Designing a minibinder for a bacterial mRNA interferase

A tryptophan in a surface loop marks this site on the target, a bacterial mRNA interferase, with hydrophobic neighbors around it and charged residues beyond.

Target sequence: MRRGEVWLINLDPTIGAEIKKTRPAVIVNDDAIGILPLKVIVPITEWKDRYAVAPWMVRLEPDAENGLDKPSAADAFQVRSVAQERFAQRLGKLADTAMQEITRALAVVLSIEL

Starting binder, 91 residues: DKNERITEVYSFALEYDGGKVINVYIVFFGDDIFVMVYEDDELADLLSMDPENDNNYLSKSEARFAARSVSEELGISYDDLYEGFKEYVPQ

At the start, binder strand residues Ile6, Val27, Phe29, Phe34 and Met36 surround that tryptophan, Trp56, while the binder's fourth strand runs past target Arg50 and Tyr51. Every structure and effect described here comes from computer prediction, not measurement. Each candidate carries substitutions in the binder and is compared with the parent, the best design so far.

1. Is the candidate with p.Met36Gln and p.Leu43Ile predicted to bind more strongly? Yes, it appears to, and it becomes the parent. Gln36, on the third strand, still lies against target Trp56 and adds a hydrogen bond to it, though both this position and binder Tyr25 lose target Phe77. Ile43 keeps leucine's contacts with target Tyr51 and Met57, and binder Glu42 now meets target Thr45. The amide's hydrogen bond plausibly helps, but neither substitution is tested alone.

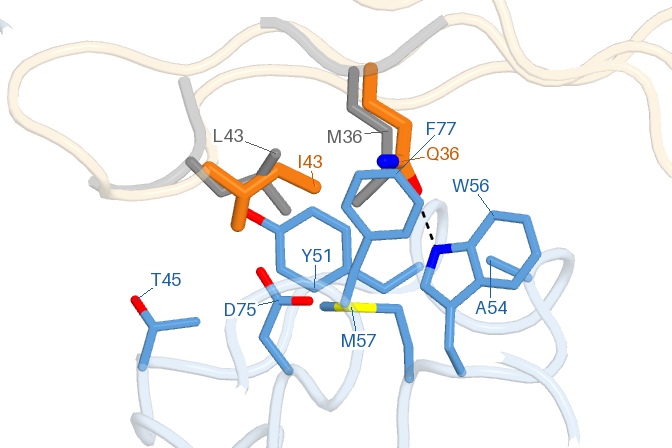
Close-up of p.Met36Gln and p.Leu43Ile, with old side chains gray, new ones orange, and target residues including Tyr51, Trp56 and Met57 blue. Throughout, dashed lines are the polar contacts of just the one model drawn; the description keeps to bonds found in a majority of the models.

2. Do p.Tyr38Arg and p.Leu46Tyr make a stronger or weaker predicted binder? Far weaker. In the parent, Tyr38 hydrogen-bonds to target Asp75, and Leu46 rests on target Tyr51 and Ala54. Arginine may replace the ring poorly, or tyrosine may crowd leucine's space, but the candidate cannot be placed reliably enough to tell.

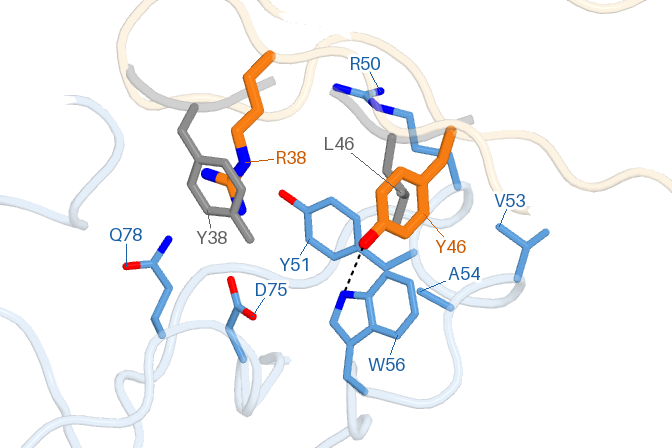
The p.Tyr38Arg and p.Leu46Tyr substitutions, with target Tyr51, Ala54, Asp75 and Gln78.

3. Would p.Phe29Tyr with p.Glu73Met disrupt binding? No, predicted binding improves, and both are kept. Tyr29, on the second strand, preserves the ring's contacts with target Pro55, Trp56 and Val108. Met73, in the first helix, gives up a salt bridge and only grazes target Arg50. Meanwhile, binder Ala44 and Leu46 gain backbone hydrogen bonds to target Lys48 and Arg50, and binder Tyr25 regains target Phe77. Releasing the arginine may let the fourth strand settle closer.

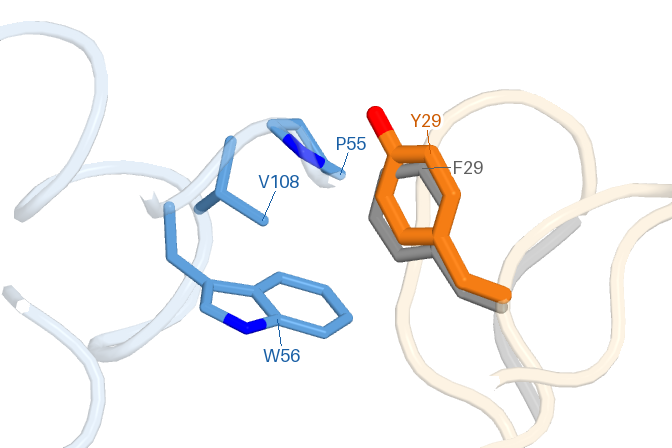
The p.Phe29Tyr substitution beside target Pro55, Trp56 and Val108.

4. What do p.Asp32Glu and p.Glu87Lys do to predicted binding? They impair it. Neither original residue holds a steady contact. Glu32 now brushes target Val53, while Lys87, in the second helix, has no lasting partner. The two new backbone bonds give way to one between binder Ala44 and target Arg50, a shift that the substituted residues' contacts do not explain.

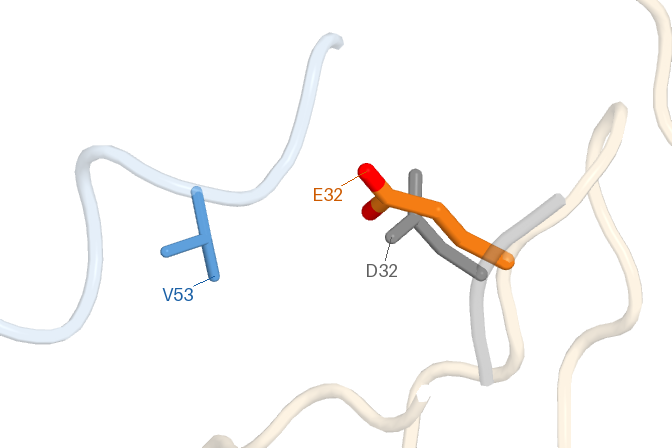
The p.Asp32Glu substitution near target Val53.

5. How do p.Val27Ser and p.Leu46Met change affinity? They are predicted to lower it sharply, leaving no dependable bound arrangement. The parent's Val27 touches target Trp56 and Phe77, rings that a small polar serine probably covers poorly. Flexible methionine may also fit target Tyr51 less snugly than leucine.

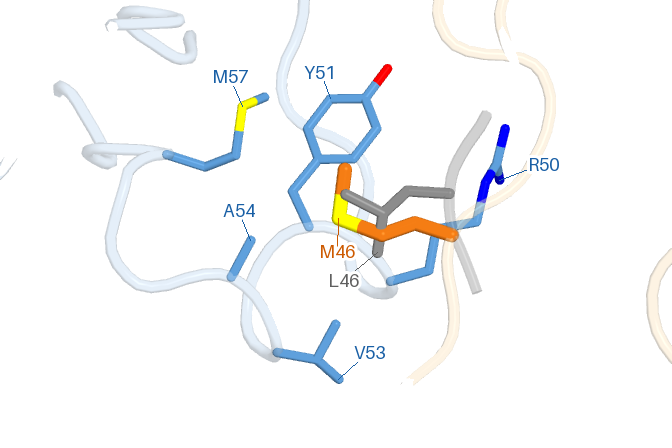
The p.Leu46Met substitution with target Arg50, Tyr51 and Ala54.

6. Is the candidate with p.Asp32Asn and p.Asn53Thr predicted to bind more strongly? No, it appears comparable, so the parent stays. Neither position, one on the third strand and one in a loop, steadily touches the target before or after, which may explain the tolerance.

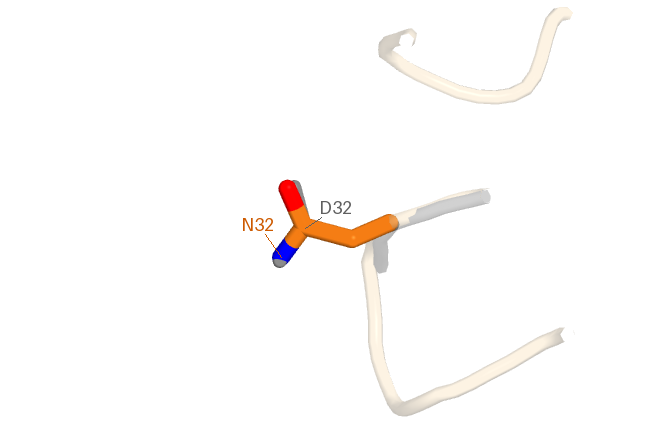
The p.Asp32Asn substitution, with no target residue close enough to draw.

7. Is the binder expected to be stronger or weaker with p.Glu42Lys and p.Asp45Asn? Much weaker, and its placement becomes uncertain. On the parent's fourth strand, Glu42 touches target Arg23 and hydrogen-bonds to Thr45, while Asp45 forms salt bridges with target Lys48 and Arg50. Reversing one negative charge and removing another probably suits this basic surface badly.

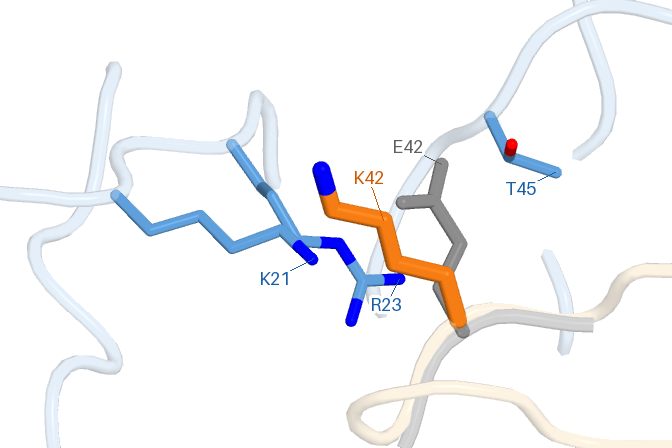
The p.Glu42Lys substitution laid onto the parent's pose, with target Lys21, Arg23 and Thr45.

8. Would p.Asp41Trp with p.Ile43Val disrupt binding? Yes, severe disruption is predicted, with no trustworthy complex. The parent's loop residue Asp41 makes a salt bridge with target Arg80 and a backbone hydrogen bond to Arg23. Tryptophan replaces that charge with bulk, while valine shortens the side chain reaching target Tyr51 and Met57. Either could be costly.

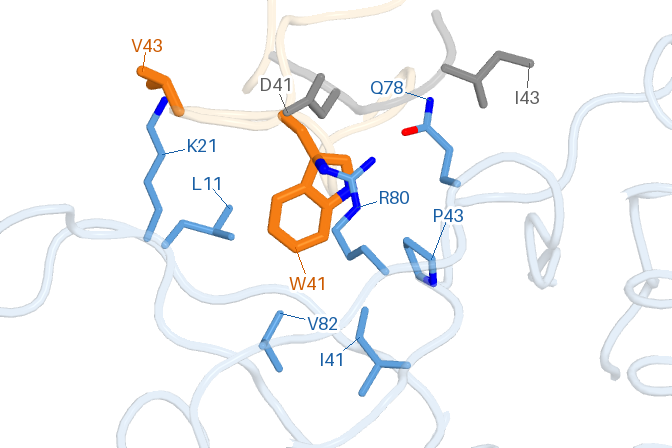
The p.Asp41Trp and p.Ile43Val substitutions, with target Lys21, Gln78 and Arg80.

9. What effect do p.Ile6Trp and p.Glu42Gln have on modelled binding? They impair it greatly, and the new contacts are unresolved. Ile6, on the first strand, fits against target Trp56 and Val108, where an indole may be too large. Glutamine can still form hydrogen bonds but lacks glutamate's charge beside target Arg23.

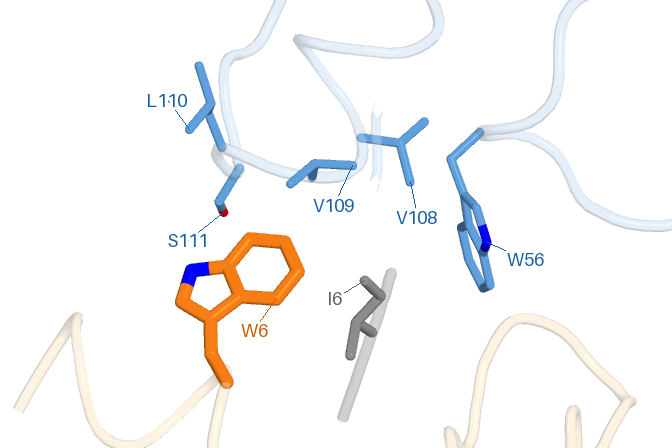
The p.Ile6Trp substitution laid onto the parent's pose, with target Trp56, Val108 and Val109.

10. How does affinity respond to p.Phe34Val and p.Asp41Ser? The prediction is a steep fall, with no clear docking position. Phe34, on the third strand, spans target Val53 through Trp56, and valine offers less surface. Serine cannot keep aspartate's salt bridge to target Arg80. Their effects cannot be separated here.

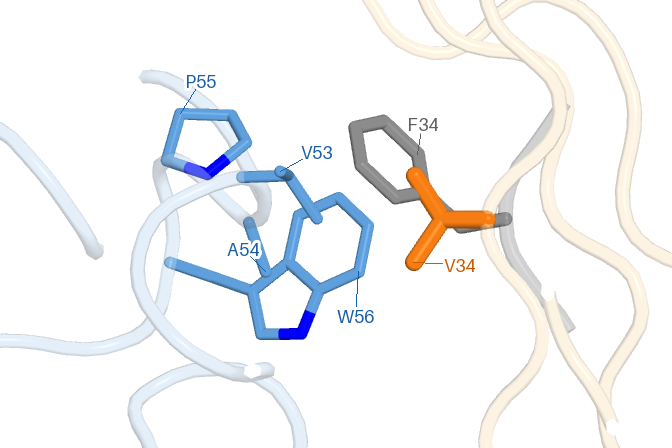
The p.Phe34Val substitution with target Val53, Ala54, Pro55 and Trp56.

11. Are p.Glu42Pro and p.Leu46Ile predicted to strengthen binding? No, it appears far weaker, and the complex is poorly defined. Proline removes the side chain that bonds to target Thr45 and may distort the fourth strand. Isoleucine branches nearer the backbone than leucine, possibly upsetting the fit at target Arg50 and Tyr51.

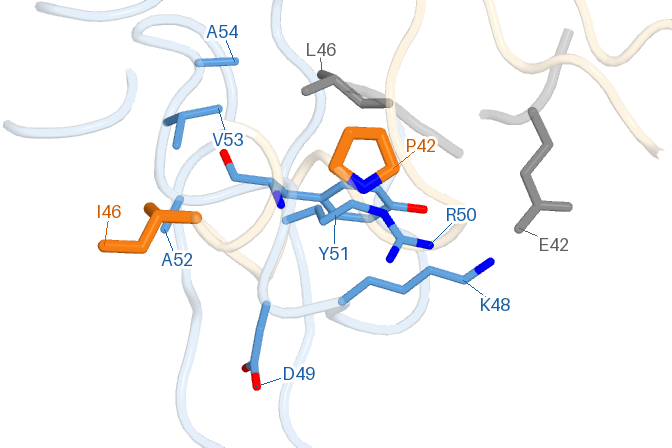
The p.Glu42Pro and p.Leu46Ile substitutions laid onto the parent's pose, with target Lys48, Arg50 and Tyr51.

12. Do p.Tyr29Ile and p.Tyr38Thr give stronger or weaker computed binding? Far weaker, with no reliable geometry. The binder loses one ring from target Pro55, Trp56 and Val108, and another from target Asp75, Phe77 and Gln78. Threonine has a hydroxyl but is probably too short to preserve the hydrogen bond to Asp75.

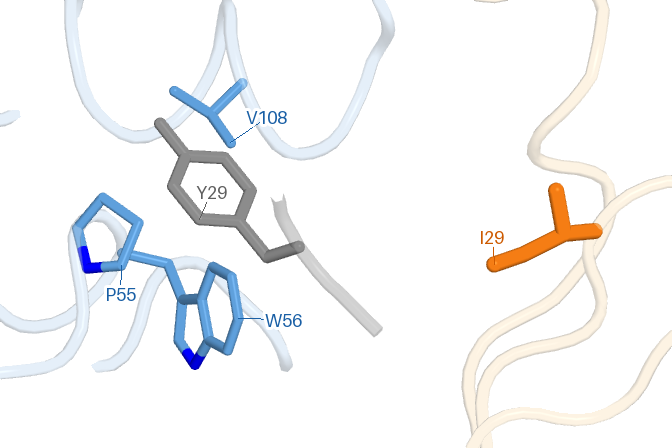
The p.Tyr29Ile substitution laid onto the parent's pose, with target Pro55, Trp56 and Val108.

13. Would p.Tyr38Ala with p.Asp41Trp disrupt binding? Yes, predicted binding drops drastically, and the binder's position is in doubt. Alanine cannot supply tyrosine's hydrogen bond to target Asp75, nor tryptophan the salt bridge to target Arg80, so two nearby polar anchors are presumably lost together.

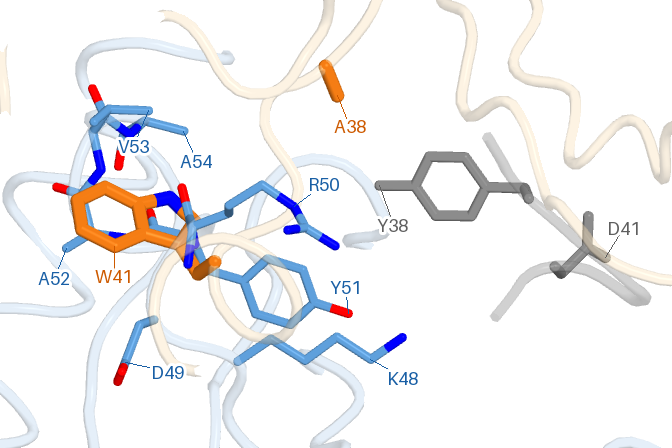
The p.Tyr38Ala and p.Asp41Trp substitutions laid onto the parent's pose, with target Lys48 through Ala54.

14. What do p.Phe34Ile and p.Ala44Ile do to predicted binding? They enhance it, and this candidate becomes the parent. Ile34 retains target Ala54 and Trp56 but lets go of Val53 and Pro55. Ile44 keeps alanine's backbone bond to target Lys48. The contacts do not explain the gain, though isoleucine's preference for strands might. The ring at binder position 34 evidently is not essential.

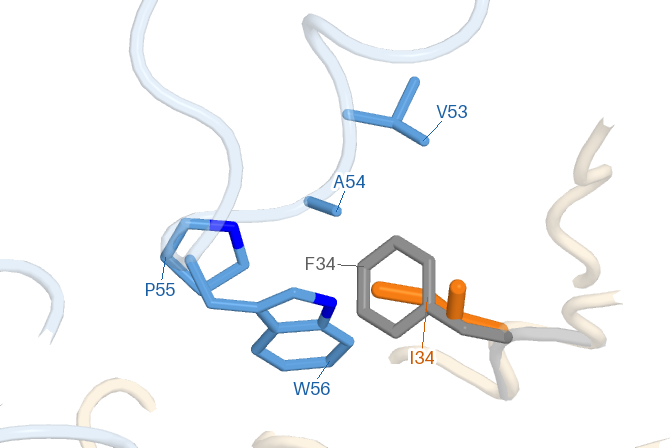
The p.Phe34Ile substitution with target Val53, Ala54, Pro55 and Trp56.

15. How do p.Asp50Pro and p.Met73Glu change expected affinity? They lower it. Binder loop position 50 has no steady target contact either way. Glu73 restores the salt bridge to target Arg50, yet binder Asp41 and Glu42 lose contacts with target Arg23, and Ile44 loses its backbone bond to target Lys48. The bridge may be worth less than these contacts.

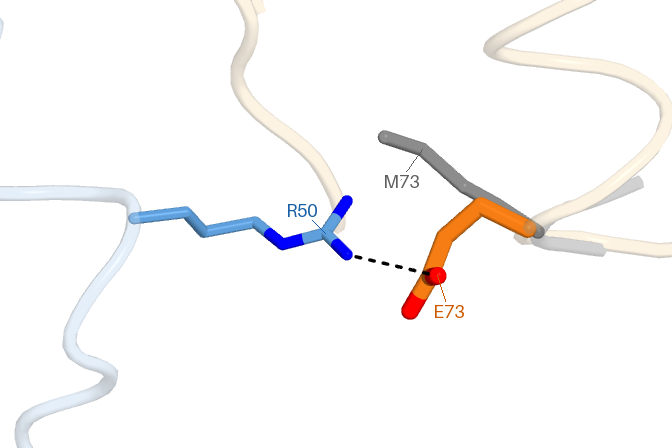
The p.Met73Glu substitution beside target Arg50.

16. Is the candidate with p.Tyr29Met and p.Gln36Met predicted to bind more strongly? No, it appears to bind more weakly. Met29 keeps target Pro55 and Trp56 but misses Val108, and Met36 trades the hydrogen bond to target Trp56 for contact with Phe77. Binder Ile44 also loses its bond to target Lys48, and Leu46 its packing against target Arg50. The result fits a useful role for glutamine without isolating it.

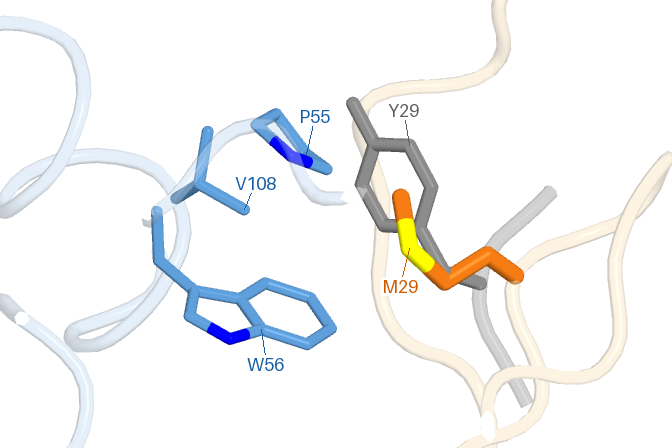
The p.Tyr29Met substitution with target Pro55, Trp56 and Val108.

17. Do p.Asp1Ser and p.Met73Glu make a stronger or weaker predicted binder? Weaker. The binder's first residue has no steady target partner in either form. Glu73 again pairs with target Arg50, while binder Ile44 and Leu46 lose their backbone bonds to target Lys48 and Arg50. Two setbacks with different companion substitutions point toward the glutamate, although it is never tested alone.

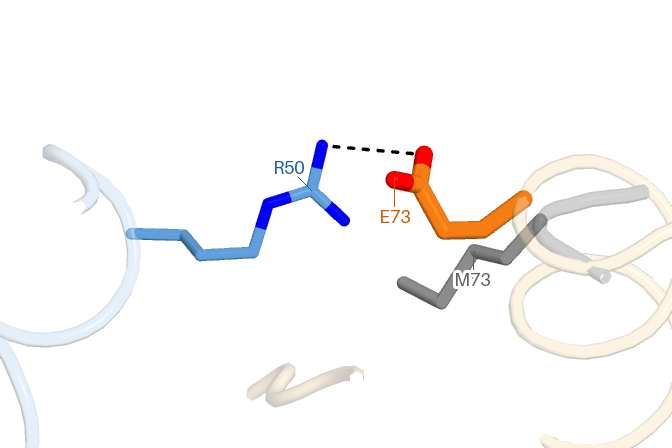
Close-up of p.Met73Glu and target Arg50.

Candidate 14 is the best overall, carrying p.Phe29Tyr, p.Phe34Ile, p.Met36Gln, p.Leu43Ile, p.Ala44Ile and p.Glu73Met. It is predicted to bind far better than the starting design, with a confidently modelled interface.

Final binder: DKNERITEVYSFALEYDGGKVINVYIVFYGDDIIVQVYEDDEIIDLLSMDPENDNNYLSKSEARFAARSVSEMLGISYDDLYEGFKEYVPQ

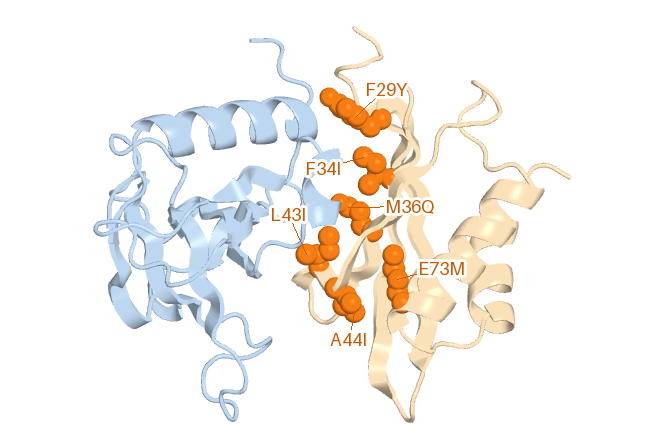
The whole final complex, with the target pale blue, the binder pale orange, and side chains that differ from the start as orange spheres.

What does this target want from a binder? The predictions favor a hydrophobic cradle for target Trp56, made from binder Ile6, Val27, Tyr29 and Ile34, with Gln36 supplying a hydrogen bond. They favor tyrosine at binder position 38 to reach target Asp75, and branched hydrophobic residues at 43 and 46 against target Tyr51. Acids at binder positions 41, 42 and 45 complement target Arg80, Lys21, Arg23 and Arg50, while backbone bonds from binder 44 and 46 secure the fourth strand.

Because the substitutions come in pairs, individual cautions are inferences. The predictions disfavor removing those acids, replacing binder Tyr38 or Leu46, putting a large ring at position 6 or a small polar residue at 27, and placing proline in the fourth strand. They also lean toward methionine over glutamate at binder position 73, where the salt bridge repeatedly coincides with lost backbone hydrogen bonds.